Designing a small binder for the Sm D2 protein

How does a small protein hold on to the exposed edge of a β-strand? The backbone there offers hydrogen bonds, while the neighbouring side chains mix oily patches with charged groups, and a partner has to suit them together. This is the problem posed by small nuclear ribonucleoprotein Sm D2, a eukaryotic protein of the spliceosome. All structures and changes in binding described here are computed, and none was confirmed by measurement.

The target sequence: MAQAPNPTVDELEKKEEDEYRTGPLSVLTQSVKTNGQVLINCRNNHKLLARVKAFDRHCNMILENVKEMWTEIPKTGKGQKASRPVNKDRFVSKMFLRGDSVIMVLRNPK

The starting binder, of 88 residues: SFNFNFDELEELEDFEFDDLELELLIKIDGNLYMASVKGSAKEIIEEVIEYLEEIGFSEDEIKEILEINFDLLKFYIELLKEEEEEEQ

Predicted complex (target, then binder):
Amino acid sequence: MAQAPNPTVDELEKKEEDEYRTGPLSVLTQSVKTNGQVLINCRNNHKLLARVKAFDRHCNMILENVKEMWTEIPKTGKGQKASRPVNKDRFVSKMFLRGDSVIMVLRNPK
Amino acid sequence: SFNFNFDELEELEDFEFDDLELELLIKIDGNLYMASVKGSAKEIIEEVIEYLEEIGFSEDEIKEILEINFDLLKFYIELLKEEEEEEQ
């Protein structure tokens, strides 16, 4: 029976727990814990209204029940006059979001 | 500090959300920051400005951060307006 040395892994888990409870990542921890929605601003000019299923320290996220929202300026017209911006959305049941796309996460704790 | 460009948020002041309470995760150059803020949309922006100043960001850095992120709060306010309209 192999036994690993007593754990650096356990120490890392405790440090991660503290980071997730009291640091900025607590916004995401609370979303997972309460199954509450967050609003996420992304660098692709999209906003996501979603529940966070899982995340890591880099804000990579698995999201569920996602309403993805953005604005487009239609390019299919004549090109003589830009069309008015059009609000678009779609529903995505599950989505992986890269952390480097995340600008801000807004949570309503009430 | 000098006034940021609040013009877009002033259009939202007619929406009577004086009791917003928000937790914000802000990601800047790979670093994470958190602000717990409350009040009207304008007051929340002012609190975020003060928080970022306390952390050590310059006025120019804060202005850039908020210009990128003003649209999220504006968008949130617009979502609240849409929910109110759907109830009718």

The binder's first strand pairs with the target's backbone from I103 to R107. Its second strand lies against target P24, L25 and C59, and its third helix covers target L39, K47 and M104. Each variant is made from the best design so far, called the template, and compared with it.

Is L to V at position 22 bad news for binding? Result: neither good nor bad, by prediction. In the binder's first strand, L22 rests against target L106 and N108. The shorter valine reaches only L106, which seems to be enough. The starting design remains the template.

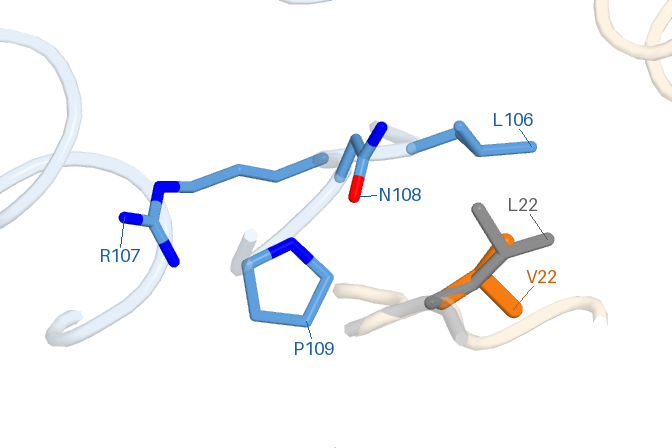
L to V at position 22 beside target L106 and N108, with the old side chain gray, the new one orange and target residues blue. Only one of the repeated predictions is pictured each time, with dashes for its possible hydrogen bonds; the text counts only contacts that most of the models share.

Does E to R at position 23 improve, impair or maintain predicted binding? Result: it likely maintains it. Reversing this strand residue's charge removes its salt bridge to target R107, but the backbone hydrogen bond to R107 and the packing on target P109 survive. Binder M34 also picks up target G23. The mutation is not kept.

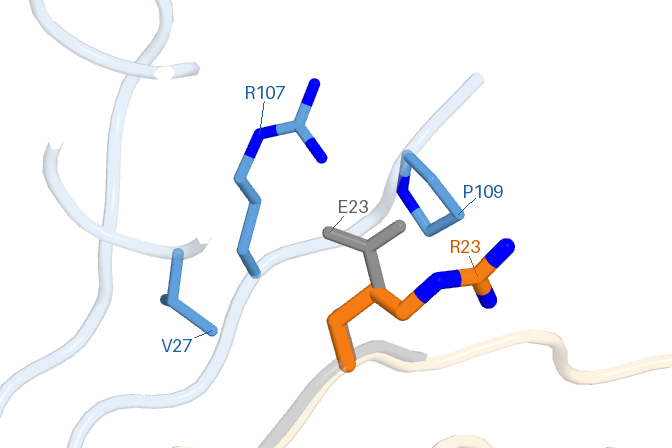
E to R at position 23, with target V27, R107 and P109.

Which way does E to S at position 23 shift affinity? Result: neither way; predicted affinity is about unchanged. Serine gives up both the salt bridge and the contact with target P109, leaving the backbone bond to target R107. The strand pairing here appears to matter more than the side chain. The template stays.

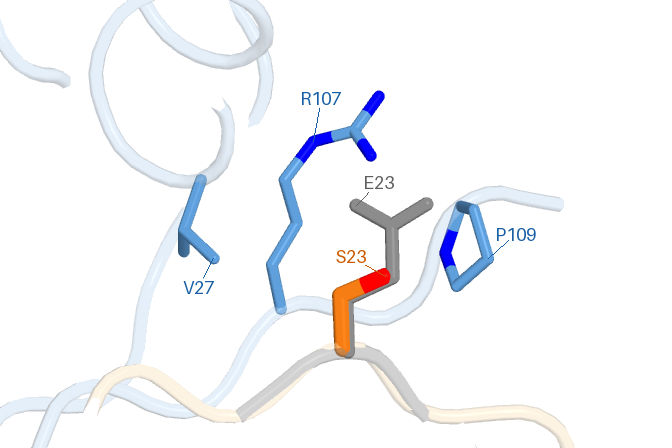
E to S at position 23, with target V27, R107 and P109.

Does D to T at position 19 reduce affinity? Result: no, it is predicted to leave it much as it is. Binder D19, in a loop, only grazes target K110, and threonine makes no lasting contact. There was probably little to lose, and the template keeps its aspartate.

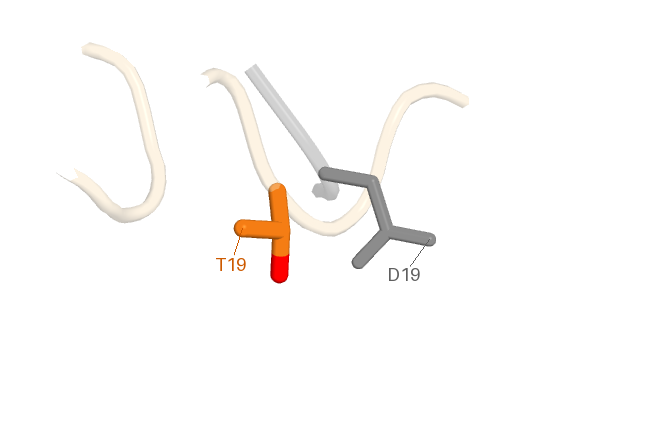
D to T at position 19, with no target residue near enough to draw.

Is L to F at position 22 bad news for binding? Result: yes, predicted binding is weaker, and the mutation is dropped. Phenylalanine touches target L106 and N108 just as leucine does, so the contacts do not explain the loss. A rigid ring may fit this strand position less comfortably than an aliphatic side chain.

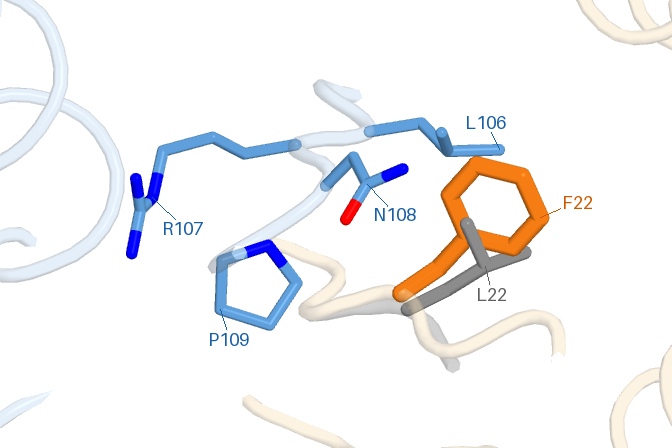
L to F at position 22, with target L106 to P109.

Do E to Y at position 21 and L to F at position 32 together improve, impair or maintain binding? Result: they likely impair it, and neither is kept. In the first strand, Y21 lies on target P109 and K110 as the glutamate did. In the second, F32 keeps target P24, L25 and C59 and adds R57 and H58. Meanwhile binder K27 loses its hydrogen bond to the target H58 backbone, and binder D71 its salt bridge to target K47. The larger ring at 32 might disturb its surroundings, but either mutation could be responsible.

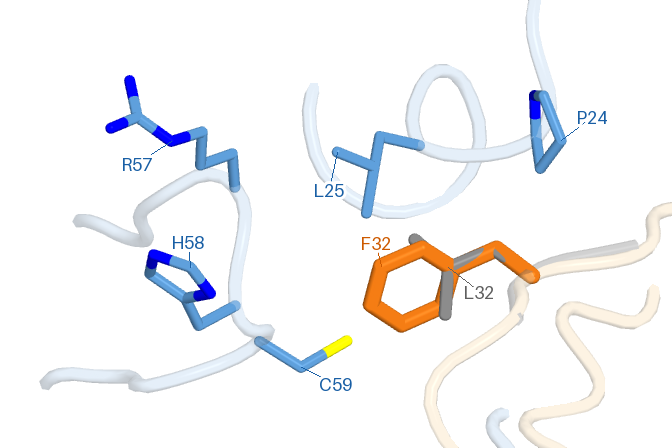
L to F at position 32, with target P24, L25, R57, H58 and C59.

In which direction does L to I at position 22 move affinity? Result: neither; it is expected to stay about level. Like valine, isoleucine holds target L106 and lets go of N108. Both branch close to the backbone, a shape that generally suits strands, yet neither displaces the template's leucine.

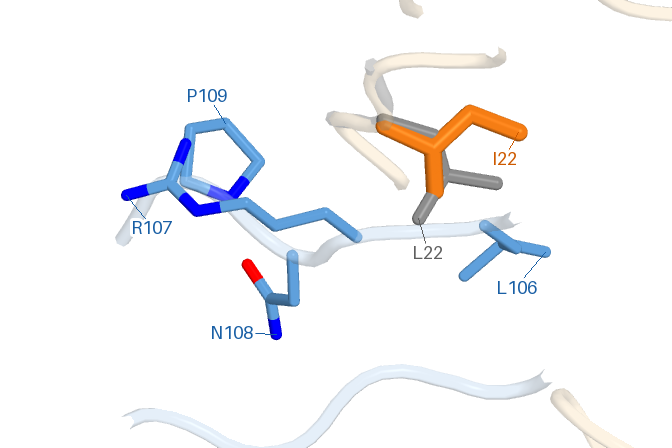
L to I at position 22, with target L106 to P109.

Do M to K at position 34 and L to M at position 79 reduce affinity? Result: no, they are predicted to raise it. In the second strand, M34 touched only target P24. Lysine keeps that contact, adds target V27 and hydrogen bonds to target S26, as befits a long carbon chain with a polar tip. In the third helix, position 79 trades target L39 for L49. The gain cannot be assigned to either mutation alone, and both enter the new template.

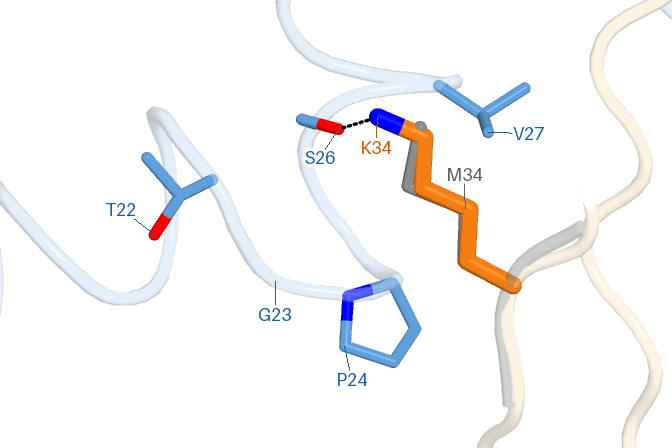
M to K at position 34, with target P24, S26 and V27.

Are E to M at position 23 and I to L at position 68 bad news for binding? Result: neither good nor bad, as computed. The binder does shift, however. M23 leaves target R107 and P109 and takes over the role of binder L25, pairing with target V105 and packing among target P24, L25, V27, L28 and C59. Binder E21 inherits the backbone bond and salt bridge to R107, so the strand seems to have slid by two residues. In the third helix, L68 still touches target I103 but lacks the backbone bond that I68 made to target N41. Similar chemistry in the same places may explain the tie. The template stays.

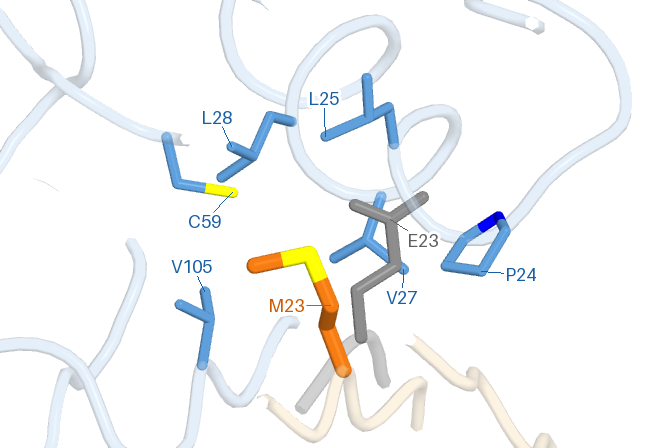
E to M at position 23, with the old binder laid onto the new pose, near target P24, V27, L28 and V105.

Does Y to Q at position 76 improve, impair or maintain binding? Result: it likely impairs it. From the third helix, tyrosine packs against target L39 and L106 and hydrogen bonds to target N108. Glutamine only brushes the leucines and loses the bond, suggesting that this spot wants a broad ring with a polar tip. Y76 is retained.

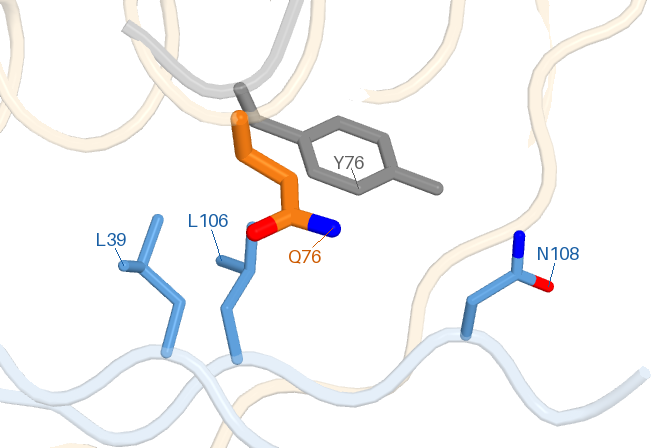
Y to Q at position 76, with target L39, L106 and N108.

Which way does L to V at position 22 shift affinity in the current template? Result: neither way, according to the prediction. Leucine here already touches only target L106, and valine does the same. Binder Y76 loses target L39 at no evident cost. The template is unchanged.

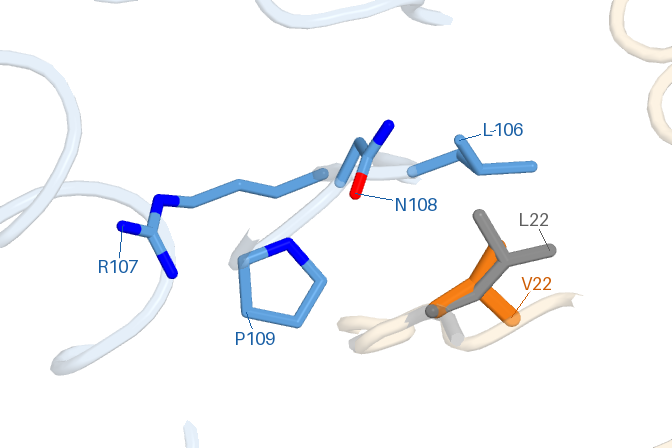
L to V at position 22, with target L106 to P109.

Do E to A at position 23 and L to I at position 72 reduce affinity? Result: yes, predicted affinity falls sharply, and both are discarded. No reliable bound arrangement emerges, so the new contacts are unknown. In the template, E23 engages target R107 and P109, while L72 sits among target L39, N41, K47 and M104. Position 23 has tolerated other residues, and isoleucine is less suited to helices than leucine, so suspicion falls on position 72, though this variant cannot settle it.

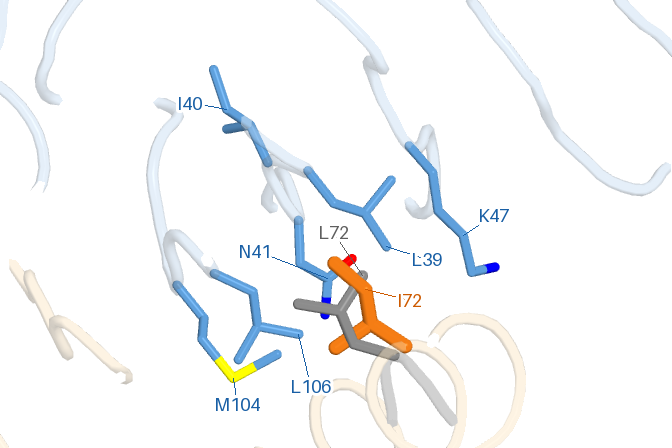
L to I at position 72, with target L39, N41, K47 and M104.

Is K to R at position 34 bad news for binding? Result: no, nor good; predicted binding holds about steady. Arginine keeps target P24 and the hydrogen bond to S26 but loses V27, while binder L72 gains target L106. Either long, basic side chain seems to serve, and lysine stays.

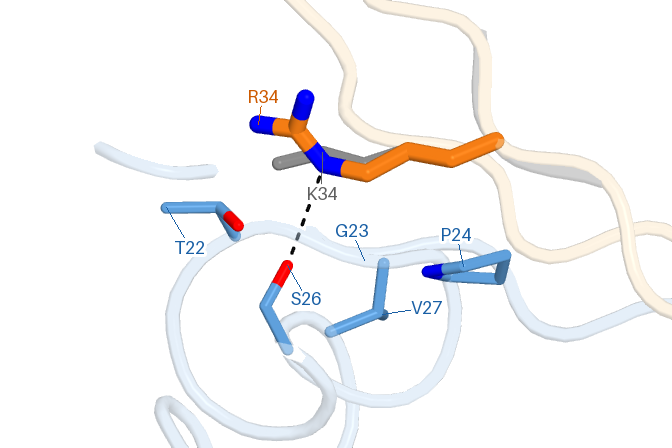
K to R at position 34, with target P24, S26 and V27.

Does N to F at position 69 improve, impair or maintain binding? Result: it likely improves it, and this variant becomes the template. In the third helix, asparagine hydrogen bonded to target N41 and touched target M104. Phenylalanine keeps only M104, and the backbone bond from binder I68 to N41 also goes. In exchange, I68 reaches M104, binder L72 reaches target L106, and binder D19 forms a salt bridge with target K110. Aromatic rings pack well against methionine, so better nonpolar cover of M104 plausibly outweighs the lost bonds.

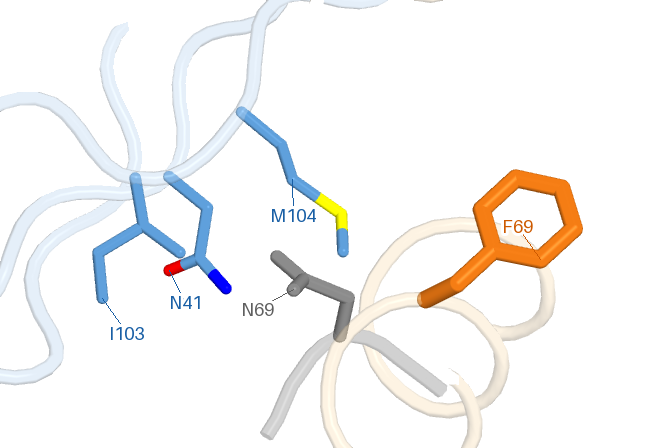
N to F at position 69, with target N41, I103 and M104.

In which direction does L to Y at position 9 move affinity? Result: neither; the model leaves it about where it was. This position in the binder's first helix has no lasting contact with the target as either residue, which probably explains the indifference. The mutation is not kept.

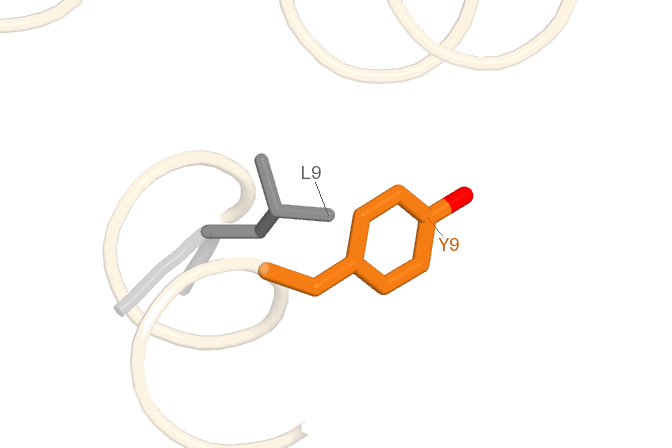
L to Y at position 9, with no target residue near enough to draw.

Does L to I at position 25 reduce affinity? Result: no, it is expected to stay much the same. Isoleucine preserves this strand position's packing on target P24, V27, L28 and V105 and its backbone bond to V105, so the hydrophobic patch seems to accept either shape. Binder E23 gains target V27, and binder D19 loses its salt bridge to target K110. The template keeps leucine.

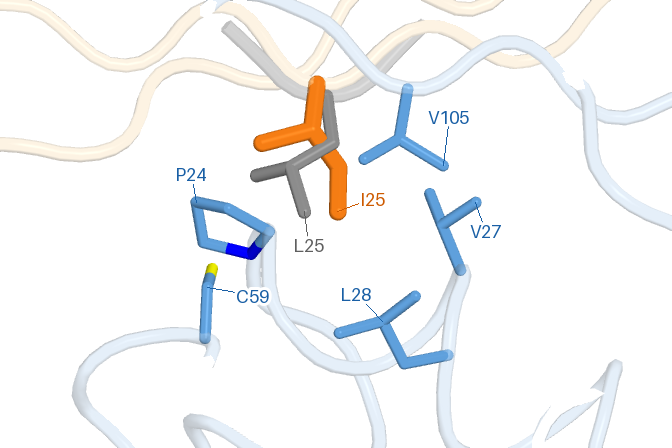
L to I at position 25, with target P24, V27, L28, C59 and V105.

Is L to V at position 22 bad news now that the template carries F69? Result: again neither good nor bad, by prediction. Valine holds target L106 as leucine does, and binder Y76 adds packing on target N108. The smaller side chain appears sufficient but offers no advantage, and is not adopted.

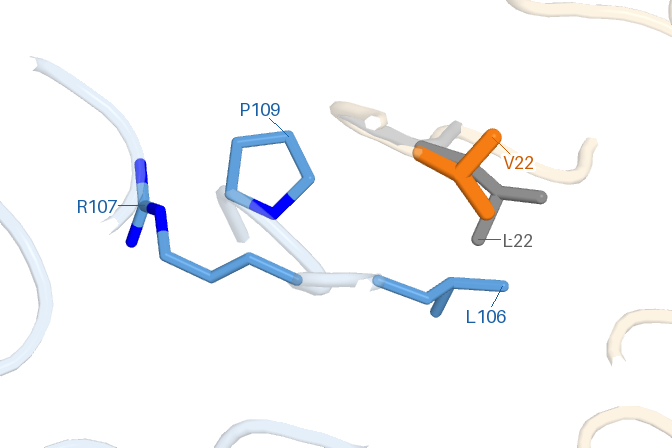
L to V at position 22, with target L106, R107 and P109.

Does L to M at position 32 improve, impair or maintain binding? Result: it likely maintains it. In the second strand, methionine keeps target P24 and L25 but loses C59, which the binder's own L25 now touches. That neighbour may make up the difference. The template stands.

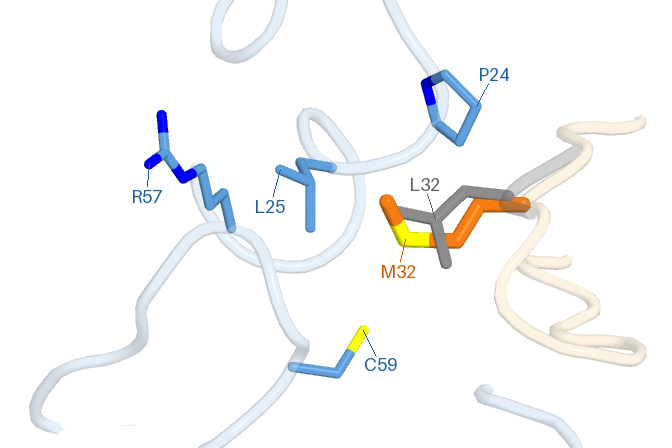
L to M at position 32, with target P24, L25, R57 and C59.

The best design overall carries M to K at position 34, N to F at position 69 and L to M at position 79. It is predicted to bind far better than the starting design, and its interface is modelled with confidence.

Its sequence: SFNFNFDELEELEDFEFDDLELELLIKIDGNLYKASVKGSAKEIIEEVIEYLEEIGFSEDEIKEILEIFFDLLKFYIEMLKEEEEEEQ

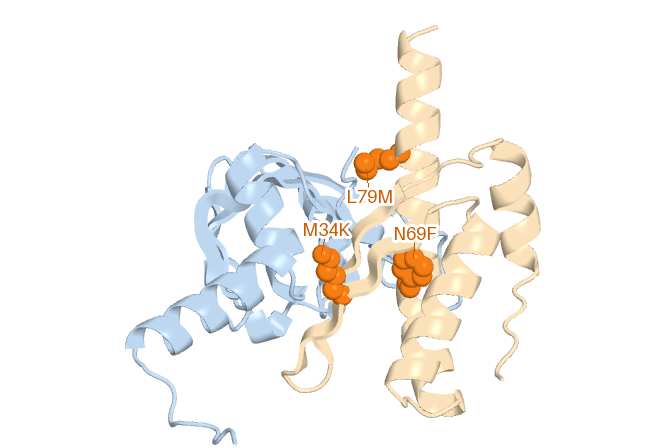
The final complex, with the target pale blue, the binder pale orange and the side chains that differ from the start as orange spheres.

So what does this target want? The predictions favor a binder strand whose backbone at positions 23, 25 and 27 pairs with target R107, V105 and I103. Along it, they favor an aliphatic residue at 22 against target L106, and leucine or isoleucine at 25 among target P24, V27 and L28. The salt bridge from 23 appears dispensable. In the second strand, leucine or methionine suits 32, and a long, basic side chain at 34 can lie on target P24 while bonding to S26.

In the binder's third helix, the predictions favor phenylalanine at 69 on target M104, leucine at 72 beside it, and tyrosine at 76 between target L106 and N108. Methionine at 79 meets target L49, though its own contribution is unresolved. They argue against phenylalanine at 22 and glutamine at 76. Two pairs are also best avoided, with the blame in each uncertain: tyrosine at 21 with phenylalanine at 32, and above all alanine at 23 with isoleucine at 72.